Substitutions in a minibinder against a bacterial DinB-like protein

The target is a DinB-like domain-containing protein from bacteria.

Target sequence: MATPTPKEQFLDAYQREHATTMRVLRAYPPDQLDLRPHPASKTARELAWVFVLERGLGTKVYHNEFAGGVPSGKPPQPPESWDALLGALEKAHKDLGDLVRSTPDAKLSEKVKFMTGPKTLGDWSRMAFLWFMLHDEIHHRGQFSVYLRIAGGKVPSIYGPSADEPWL

Starting minibinder, 84 residues: SDDEDGEEIFDDIKDRFDDAIDNDALLNPGGLYMLYYDLSKDLDDDYELSIPYSPNDNGELVIILKLKKGNEVRSETFYVPLDN

Backbone model:
């Protein structure tokens, strides 16, 4: 039995977590996209769009496009249609996955520049940044699950049973 | 309308950028990009916002907030001390 490479380990997690993210997003009622749980919070549409923006961010960081500044160009806005938003996420997910898959392991160990916190412009290996991005997706998915319950939807089982999908 | 002139728009963007830097908006890899998104999303299409940056020899990140419309360019420079 061959031990999976770091790239294979990441891609396996990347695909598994995406399937879970899509189950949560597809459960959301399309007529509640303007739900804003608190005046300081994003709407459901805005929060869901973060998943798409982060895939685009991942691609740009991968190409070291943040070394000298924020890449120029007006960022894309969320589409009105829920189906169009979910389609954009599937495409962004596939495109970043294909990029990683086509990258030699040696290149995934190379460093790129990105801001890591206040007062810190850090060097990331591409692999380290990809894992950070995946962890951030999981965090945002947890936030979105709260929106889903508030909107009257059913929260699927994620890493364990939920009130709506008990295991027993 | 007069409410959308470049000076007023830039002053608003500048204030929002300064507030975000003070509130540690750069705590995660997406922070500066999401800030750029938030600052850009309501701009008229004939405006171009850019945020070039580079470290200097004094241990600071030099950030330039730049708003362009045709031949009009407005910019402000921010100095963010780097840890390390």
């Amino acid at each position: 039995m061959a031990t999976p490479t770091p790239k294979e380990q990441f891609l396996d997690a990347y695909q598994r977590e995406h399937a879970t993210t899509m189950r949560v997003l597809r459960a959301y009622p399309p007529d509640q996209l303007d739900l804003r749980p608190h005046p300081a919070s994003k709407t459901a549409r805005e929060l869901a769009w973060v998943f798409v923006l982060e895939r685009g961010l991942g691609t740009k960081v991968y190409h070291n496009e943040f070394a000298g500044g924020v890449p120029s160009g007006k960022p894309p806005q969320p589409p009105e249609s829920w189906d169009a938003l979910l389609g954009a996420l599937e495409k962004a997910h596939k495109d970043l996955g294909d990029l990683v898959r086509s990258t030699p392991d040696a290149k995934l160990s190379e460093k790129v520049k990105f801001m890591t916190g206040p007062k810190t412009l850090g060097d990331w290996s591409r692999m380290a940044f990809l894992w950070f991005m995946l962890h951030d997706e999981i965090h945002h998915r947890g936030q979105f699950s709260v929106y889903l319950r508030i909107a009257g939807g059913k929260v699927p089982s994620i890493y364990g049973p939920s009130a709506d999908e008990p295991w027993l | 309308s007069d409410d959308e002139d470049g000076e007023e728009i830039f002053d608003d963007i500048k204030d929002r950028f300064d507030d975000a830097i003070d509130n540690d908006a750069l705590l995660n890899p997406g922070g500066l990009y999401m800030l750029y998104y938030d600052l850009s999303k309501d701009l008229d299409d004939d405006y171009e916002l850019s945020i070039p940056y580079s470290p200097n020899d004094n241990g600071e990140l030099v950030i330039i907030l730049k708003l362009k419309k045709g031949n009009e360019v407005r910019s402000e420079t921010f100095y963010v001390p780097l840890d390390n």

All structures and binding effects described here are computed predictions, and none has been measured.

The first mutant changes the binder's Y to I at position 33 and L to F at position 82. Y33 rests against target L57 and F66, and L82 against target K119. Is it true, as a colleague thinks, that this mutant binds more poorly than the starting design?

Yes, it is predicted to bind more poorly, and it has no reliably modelled position on the target. Isoleucine may fail to cover the hydrophobic patch that the tyrosine ring reaches, but either substitution could be responsible. The starting design remains the current lead.

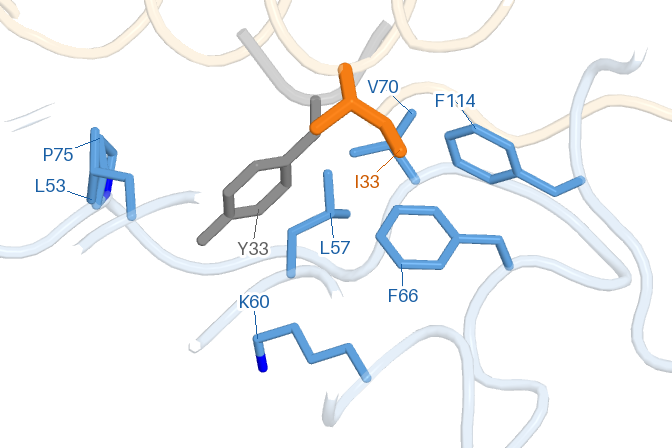
Y to I at binder position 33, with the old side chain in gray, the new one in orange, and target residues including L57 and F66 in blue. In every panel, a dashed line is a polar contact in that particular model; the discussion ignores those that don't recur across predictions.

Binder Y37 touches target W49, L53, P75 and Q77, and hydrogen bonds to Q77. Does Y to W at position 37 push affinity up or down?

Neither, the prediction suggests, so the current lead stays. W37 keeps only target L53 and P75, while binder Y33 gains target V70 and binder S40 loses target P75. A different aromatic ring seems adequate here, even without the hydrogen bond.

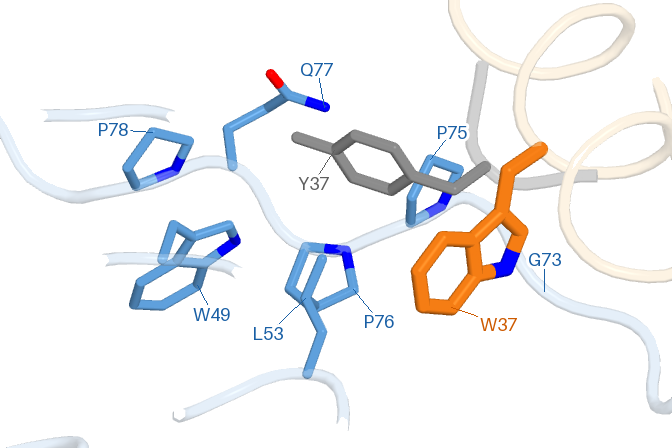
Y to W at binder position 37, with target W49, L53, P75 and Q77.

Binder D83 lies against target K119, and their backbones share a hydrogen bond. Does the mutant with D to Y at position 83 bind less well than the current lead?

No, it is predicted to bind about as well, and is not carried forward. Y83 keeps both interactions and adds target P118. A bond between backbones probably depends little on this side chain.

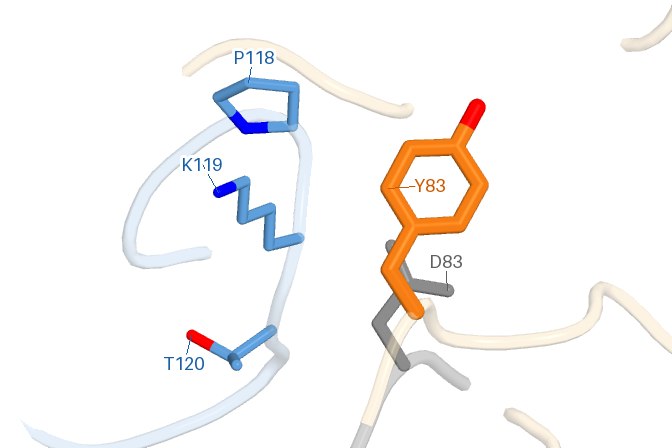
D to Y at binder position 83, with target P118, K119 and T120.

S40, in the binder's second helix, touches target P75. Would S to T at position 40 strengthen the binder's grip?

Yes, predicted binding strengthens, and this mutant becomes the current lead. T40 makes a backbone hydrogen bond with target K74, and binder Y33 gains target K60 and P75. Threonine's extra methyl group may adjust how the helix sits against the target loop.

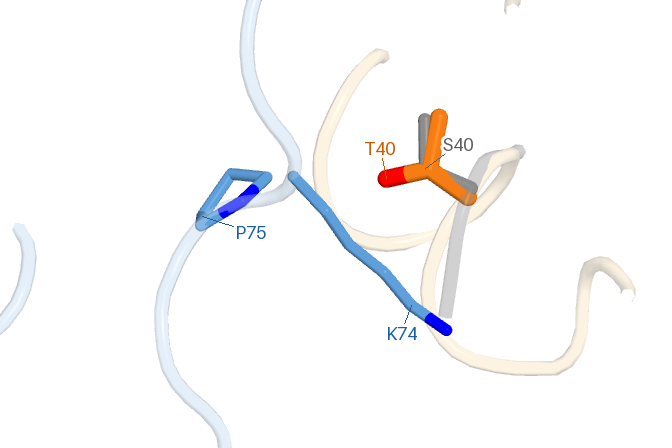
S to T at binder position 40, with target K74 and P75.

Take L to F at position 26 together with P to I at position 29. Binder L26, in a loop, grazes target G117 and P118, while P29, in the second helix, meets target F114, W124 and F132. Does this mutant bind more poorly than the current lead, as a colleague suspects?

No, it is predicted to bind more strongly, and both substitutions are kept. F26 rests on target M115. I29 contacts target L57, F66 and F114 and forms a backbone hydrogen bond with M115, plausibly because it has the amide hydrogen that proline lacks. Binder Y36 also gains a hydrogen bond to the backbone of target P71. Neither substitution can take the credit alone.

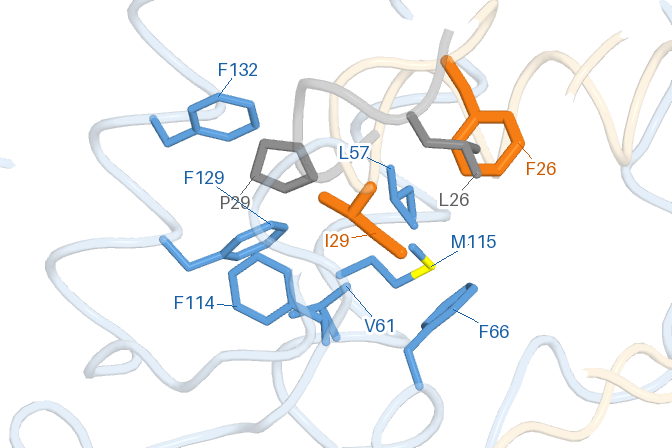
P to I at binder position 29 and L to F at position 26, with target L57, F66, F114 and M115.

Binder Y37 now lies against target W49, L53 and P75, and binder P81, in the third strand, just brushes target K119. Which way does affinity move with Y to L at position 37 and P to Q at position 81?

Far down, by prediction, so neither is kept. L37 holds only target P75, while Q81 remains marginal, and binder Y36 loses its bond to target P71. The likelier cause is that leucine cannot span the surface an aromatic ring covers.

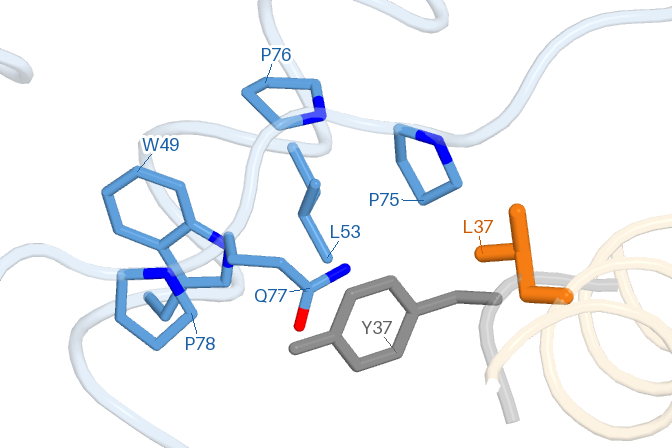
Y to L at binder position 37, with target W49, L53 and P75.

In the current lead, T40 only skims target K74 and P75. Y53, in the binder's first strand, touches target G68, G69, M115 and L121 and hydrogen bonds to the backbones of F66 and G68. Does the mutant with T to A at position 40 and Y to F at position 53 bind less well?

Yes, much less well in the prediction, and it is set aside. F53 lacks the hydroxyl and loses the bond to target F66, keeping its other contacts, while A40 stays peripheral. Binder Y36 again loses its bond to target P71. Removing the helpful threonine may matter as much as removing the tyrosine hydroxyl.

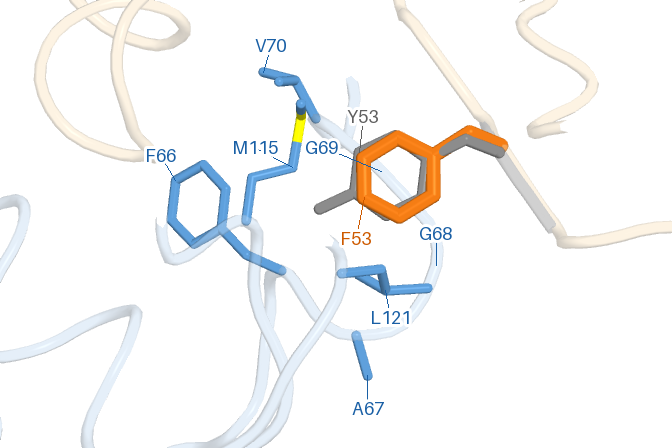
Y to F at binder position 53, with target F66, G68, M115 and L121.

Binder I29 contacts target L57, F66 and F114 and bonds to the M115 backbone, while binder Y33 touches target L57, F66 and P75. Would I to Y at position 29 with Y to H at position 33 tighten the grip?

No, the modelled grip weakens greatly, and the current lead stands. Y29 shifts to target T116, W124 and F132 without the backbone bond, and H33 loses target P75. Tyrosine may be too bulky for the isoleucine's site, though the smaller, more polar histidine could contribute.

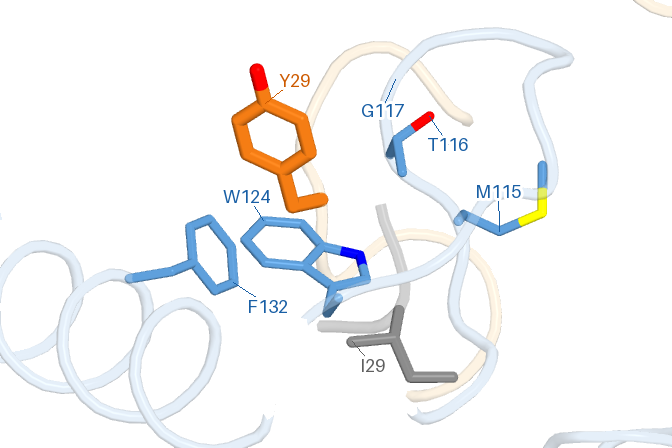
I to Y at binder position 29, with the old binder laid onto the new pose, near target T116, W124 and F132.

Consider M to Q at position 34 with T to S at position 40. On the binder's second helix, M34 sits against target V50 and L53, and T40 lightly touches target K74 and P75. A colleague expects poorer binding than with the current lead; is that so?

Yes, predicted binding is far poorer, with no dependable bound arrangement, and both are dropped. Glutamine's polar amide probably suits this hydrophobic patch badly, and serine undoes an earlier gain.

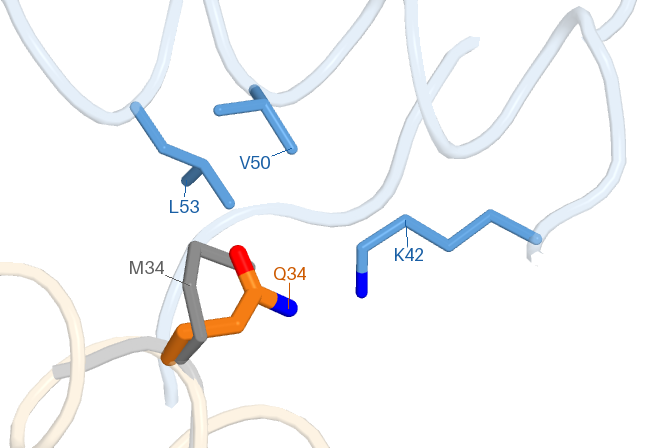
M to Q at binder position 34, with target K42, V50 and L53.

Binder loop residue D24 forms a salt bridge with target K119. Binder Y53 touches target G68, G69, M115 and L121 and bonds to the F66 and G68 backbones. Do D to E at position 24 and Y to V at position 53 raise or lower affinity?

They raise computed affinity, and this mutant becomes the current lead. E24 keeps the salt bridge. V53 keeps the backbone bond with target G68 and touches G69 and M115, so the F66 bond appears dispensable. Binder I29 trades target L57 for F129, and binder L61 trades target M115 for K119. Valine's preference for strands or glutamate's longer reach may help, but their effects cannot be separated.

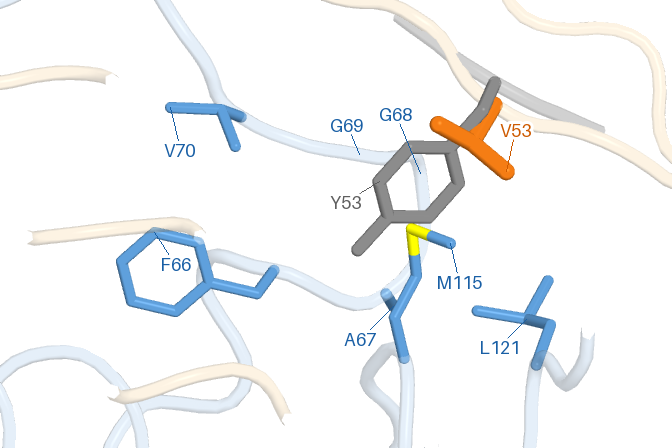
Y to V at binder position 53, with target F66, G68, G69 and M115.

L61, in the binder's second strand, now leans on target K119. With L to D at position 61, does the binder hold the target less well than the current lead does?

Yes, far less well by prediction, and no trustworthy complex emerges, so leucine stays. Although aspartate could in principle pair with lysine, this position may need a nonpolar group against the lysine's carbon chain or within the binder's own fold.

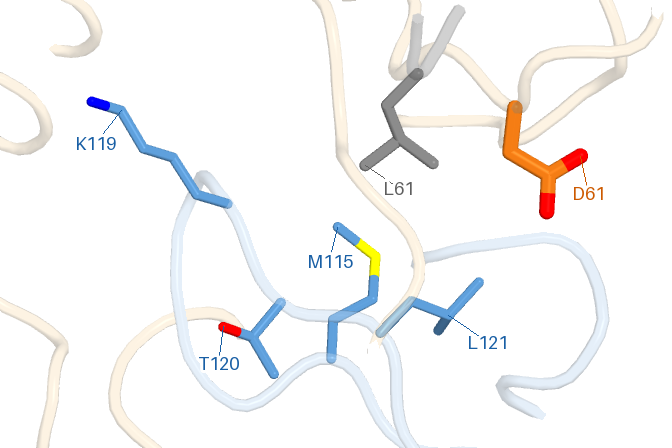
L to D at binder position 61, with target M115, K119, T120 and L121.

Binder loop residue L27 grazes target T116, G117 and P118, while binder V53 touches target G69 and M115 and bonds to G68. Would L to F at position 27 and V to Y at position 53 strengthen binding?

No, binding is predicted to weaken, and neither is kept. F27 reaches target P118, and Y53 recovers target L121 and the F66 bond. However, binder I29 loses target F129 and binder L61 loses target K119, so the local gains may come at a cost to the fit elsewhere.

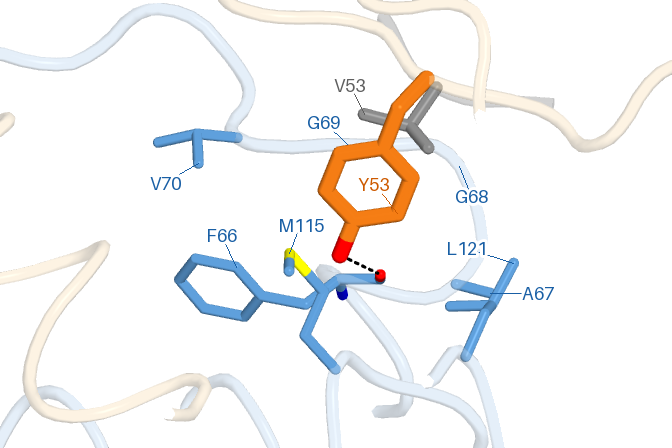
V to Y at binder position 53, with target F66, G68, M115 and L121.

This mutant pairs L to V at position 27 with Y to R at position 37. Binder L27 skims target T116 to P118, and binder Y37 covers target W49, L53 and P75. Is it true, as a colleague believes, that it binds more poorly than the current lead?

Yes, the prediction agrees, and the current lead is unchanged. V27 stays marginal, while R37 retains only target P75. A flexible, charged side chain is probably a poor replacement for a ring against target W49 and L53.

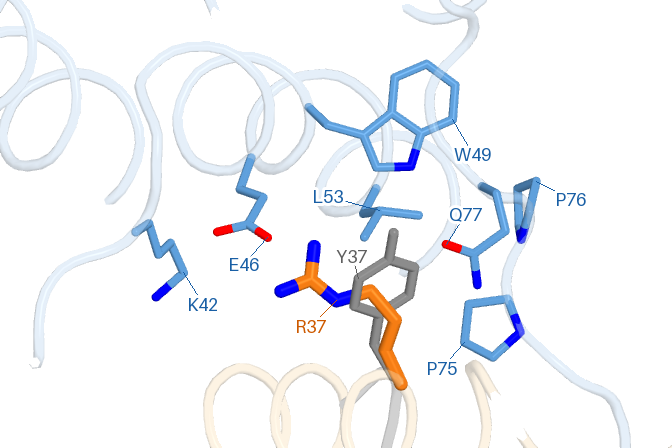
Y to R at binder position 37, with target E46, W49, L53 and P75.

Binder I29 sits among target F66, F114 and F129 and bonds to M115, and binder V53 meets target G68, G69 and M115. Do I to P at position 29 and V to Y at position 53 push affinity up or down?

Sharply down in the prediction, so both reversions are discarded. P29 returns to target F114, W124 and F132 without the backbone bond. Y53 bonds to target F66 but loses M115, and binder Y36 and S50 lose their links to target P71. Proline's inability to donate a hydrogen bond plausibly explains part of the drop.

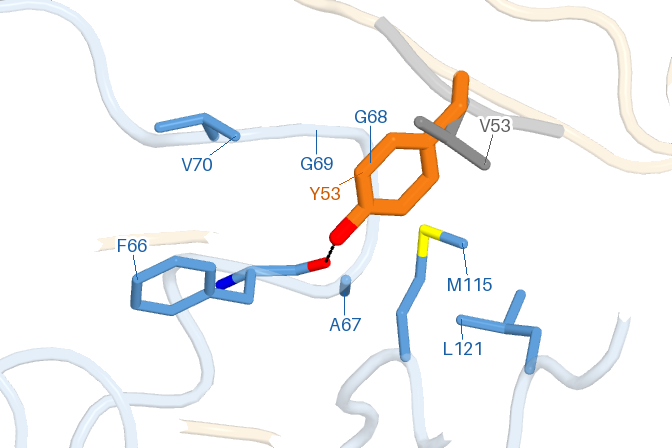
V to Y at binder position 53, with target F66, G68, G69 and M115.

Now take I to V at position 29 and L to I at position 61. Binder I29 engages target F66, F114, M115 and F129, and binder L61 touches target K119. Does this mutant bind less well than the current lead?

Yes, it is predicted to bind much less well, and is not kept. Yet V29 retains the same partners, and I61 adds target T120 and L121. Binder L32 loses target M115, but the contacts do not explain so large a fall.

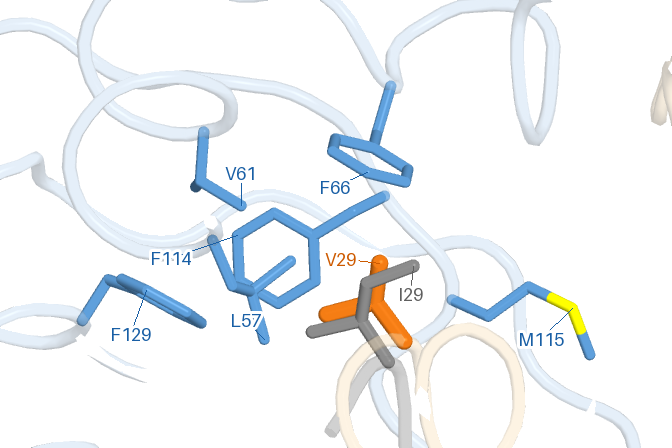
I to V at binder position 29, with target F66, F114, M115 and F129.

Y36, in the binder's second helix, lies along target V70, G73 and P75 and hydrogen bonds to the P71 and G73 backbones. P52, in its first strand, brushes target G68 to V70. Would Y to L at position 36 and P to F at position 52 improve the grip?

No, the computed grip is far weaker, the binder cannot be placed with confidence, and the current lead stays. Leucine offers neither a ring nor a hydroxyl to the target loop, which is a likely cause, though replacing the proline could also disturb the strand.

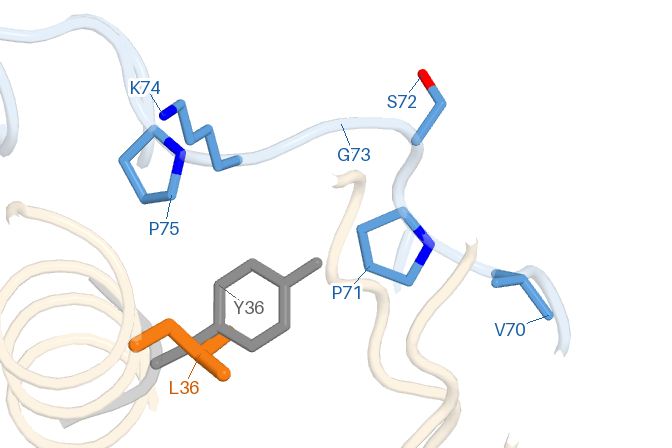
Y to L at binder position 36, with target V70, P71, G73 and P75.

Binder L27 lightly touches target T116 to P118, while binder I29 contacts target F66, F114 and F129 and bonds to M115. A colleague thinks L to F at position 27 with I to P at position 29 gives poorer binding than the current lead; does it?

Yes, predicted binding is far poorer, with no reliable model of the complex, and neither is kept. This fits a role for isoleucine's backbone bond, although F27 may share the blame.

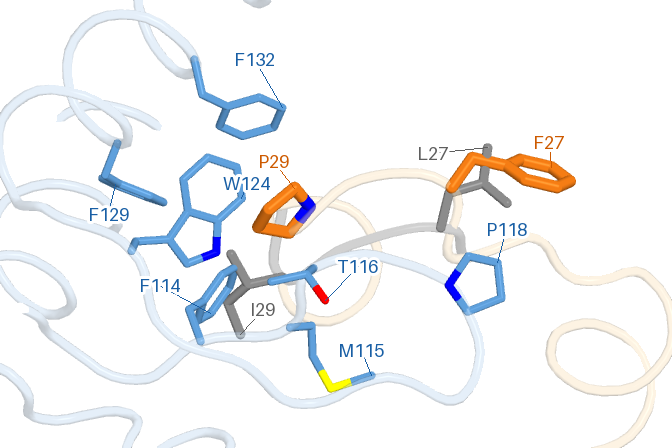
I to P at binder position 29 and L to F at position 27, with target F114, M115, P118 and F129.

The best design overall carries D to E at position 24, L to F at position 26, P to I at position 29, S to T at position 40 and Y to V at position 53. It is predicted to bind far better than the starting design, and its interface is modelled with confidence.

Final sequence: SDDEDGEEIFDDIKDRFDDAIDNEAFLNIGGLYMLYYDLTKDLDDDYELSIPVSPNDNGELVIILKLKKGNEVRSETFYVPLDN

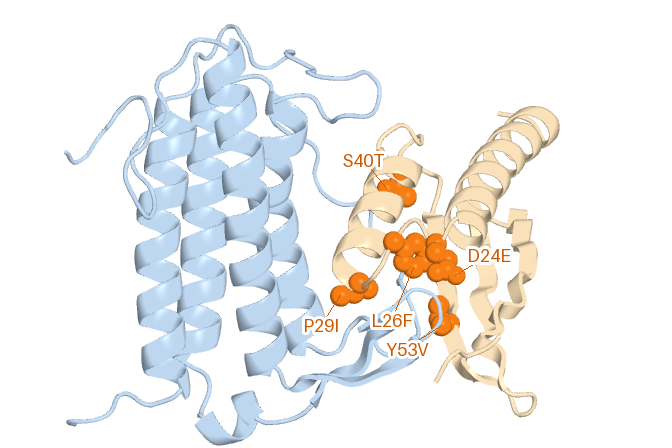
The whole final complex, with the target in pale blue, the binder in pale orange, and side chains that differ from the start as orange spheres.

Against this target, the predictions favor a binder helix with a hydrophobic, aromatic face. That means isoleucine at position 29 for target F66, F114 and F129 and the M115 backbone, tyrosine at 33 for target L57 and F66, methionine at 34 for target V50 and L53, and an aromatic ring at 37 spanning target L53 and P75.

They also favor holding the target loop from G68 to Q77 largely through backbone hydrogen bonds, using tyrosine at binder position 36, threonine at 40, and strand residues I51 and V53. Around the edges, binder F26 covers target M115, nonpolar binder L61 meets target K119, and acidic residues form salt bridges, binder E24 and D83 with target K119 and binder D45 with target K74.

The predictions disfavor aspartate at binder position 61. With less certainty, since these substitutions come in pairs, they also disfavor proline, tyrosine or valine at 29, replacing the tyrosines at 33 or 36, glutamine at 34, leucine or arginine at 37, and a return to an aromatic ring at 53.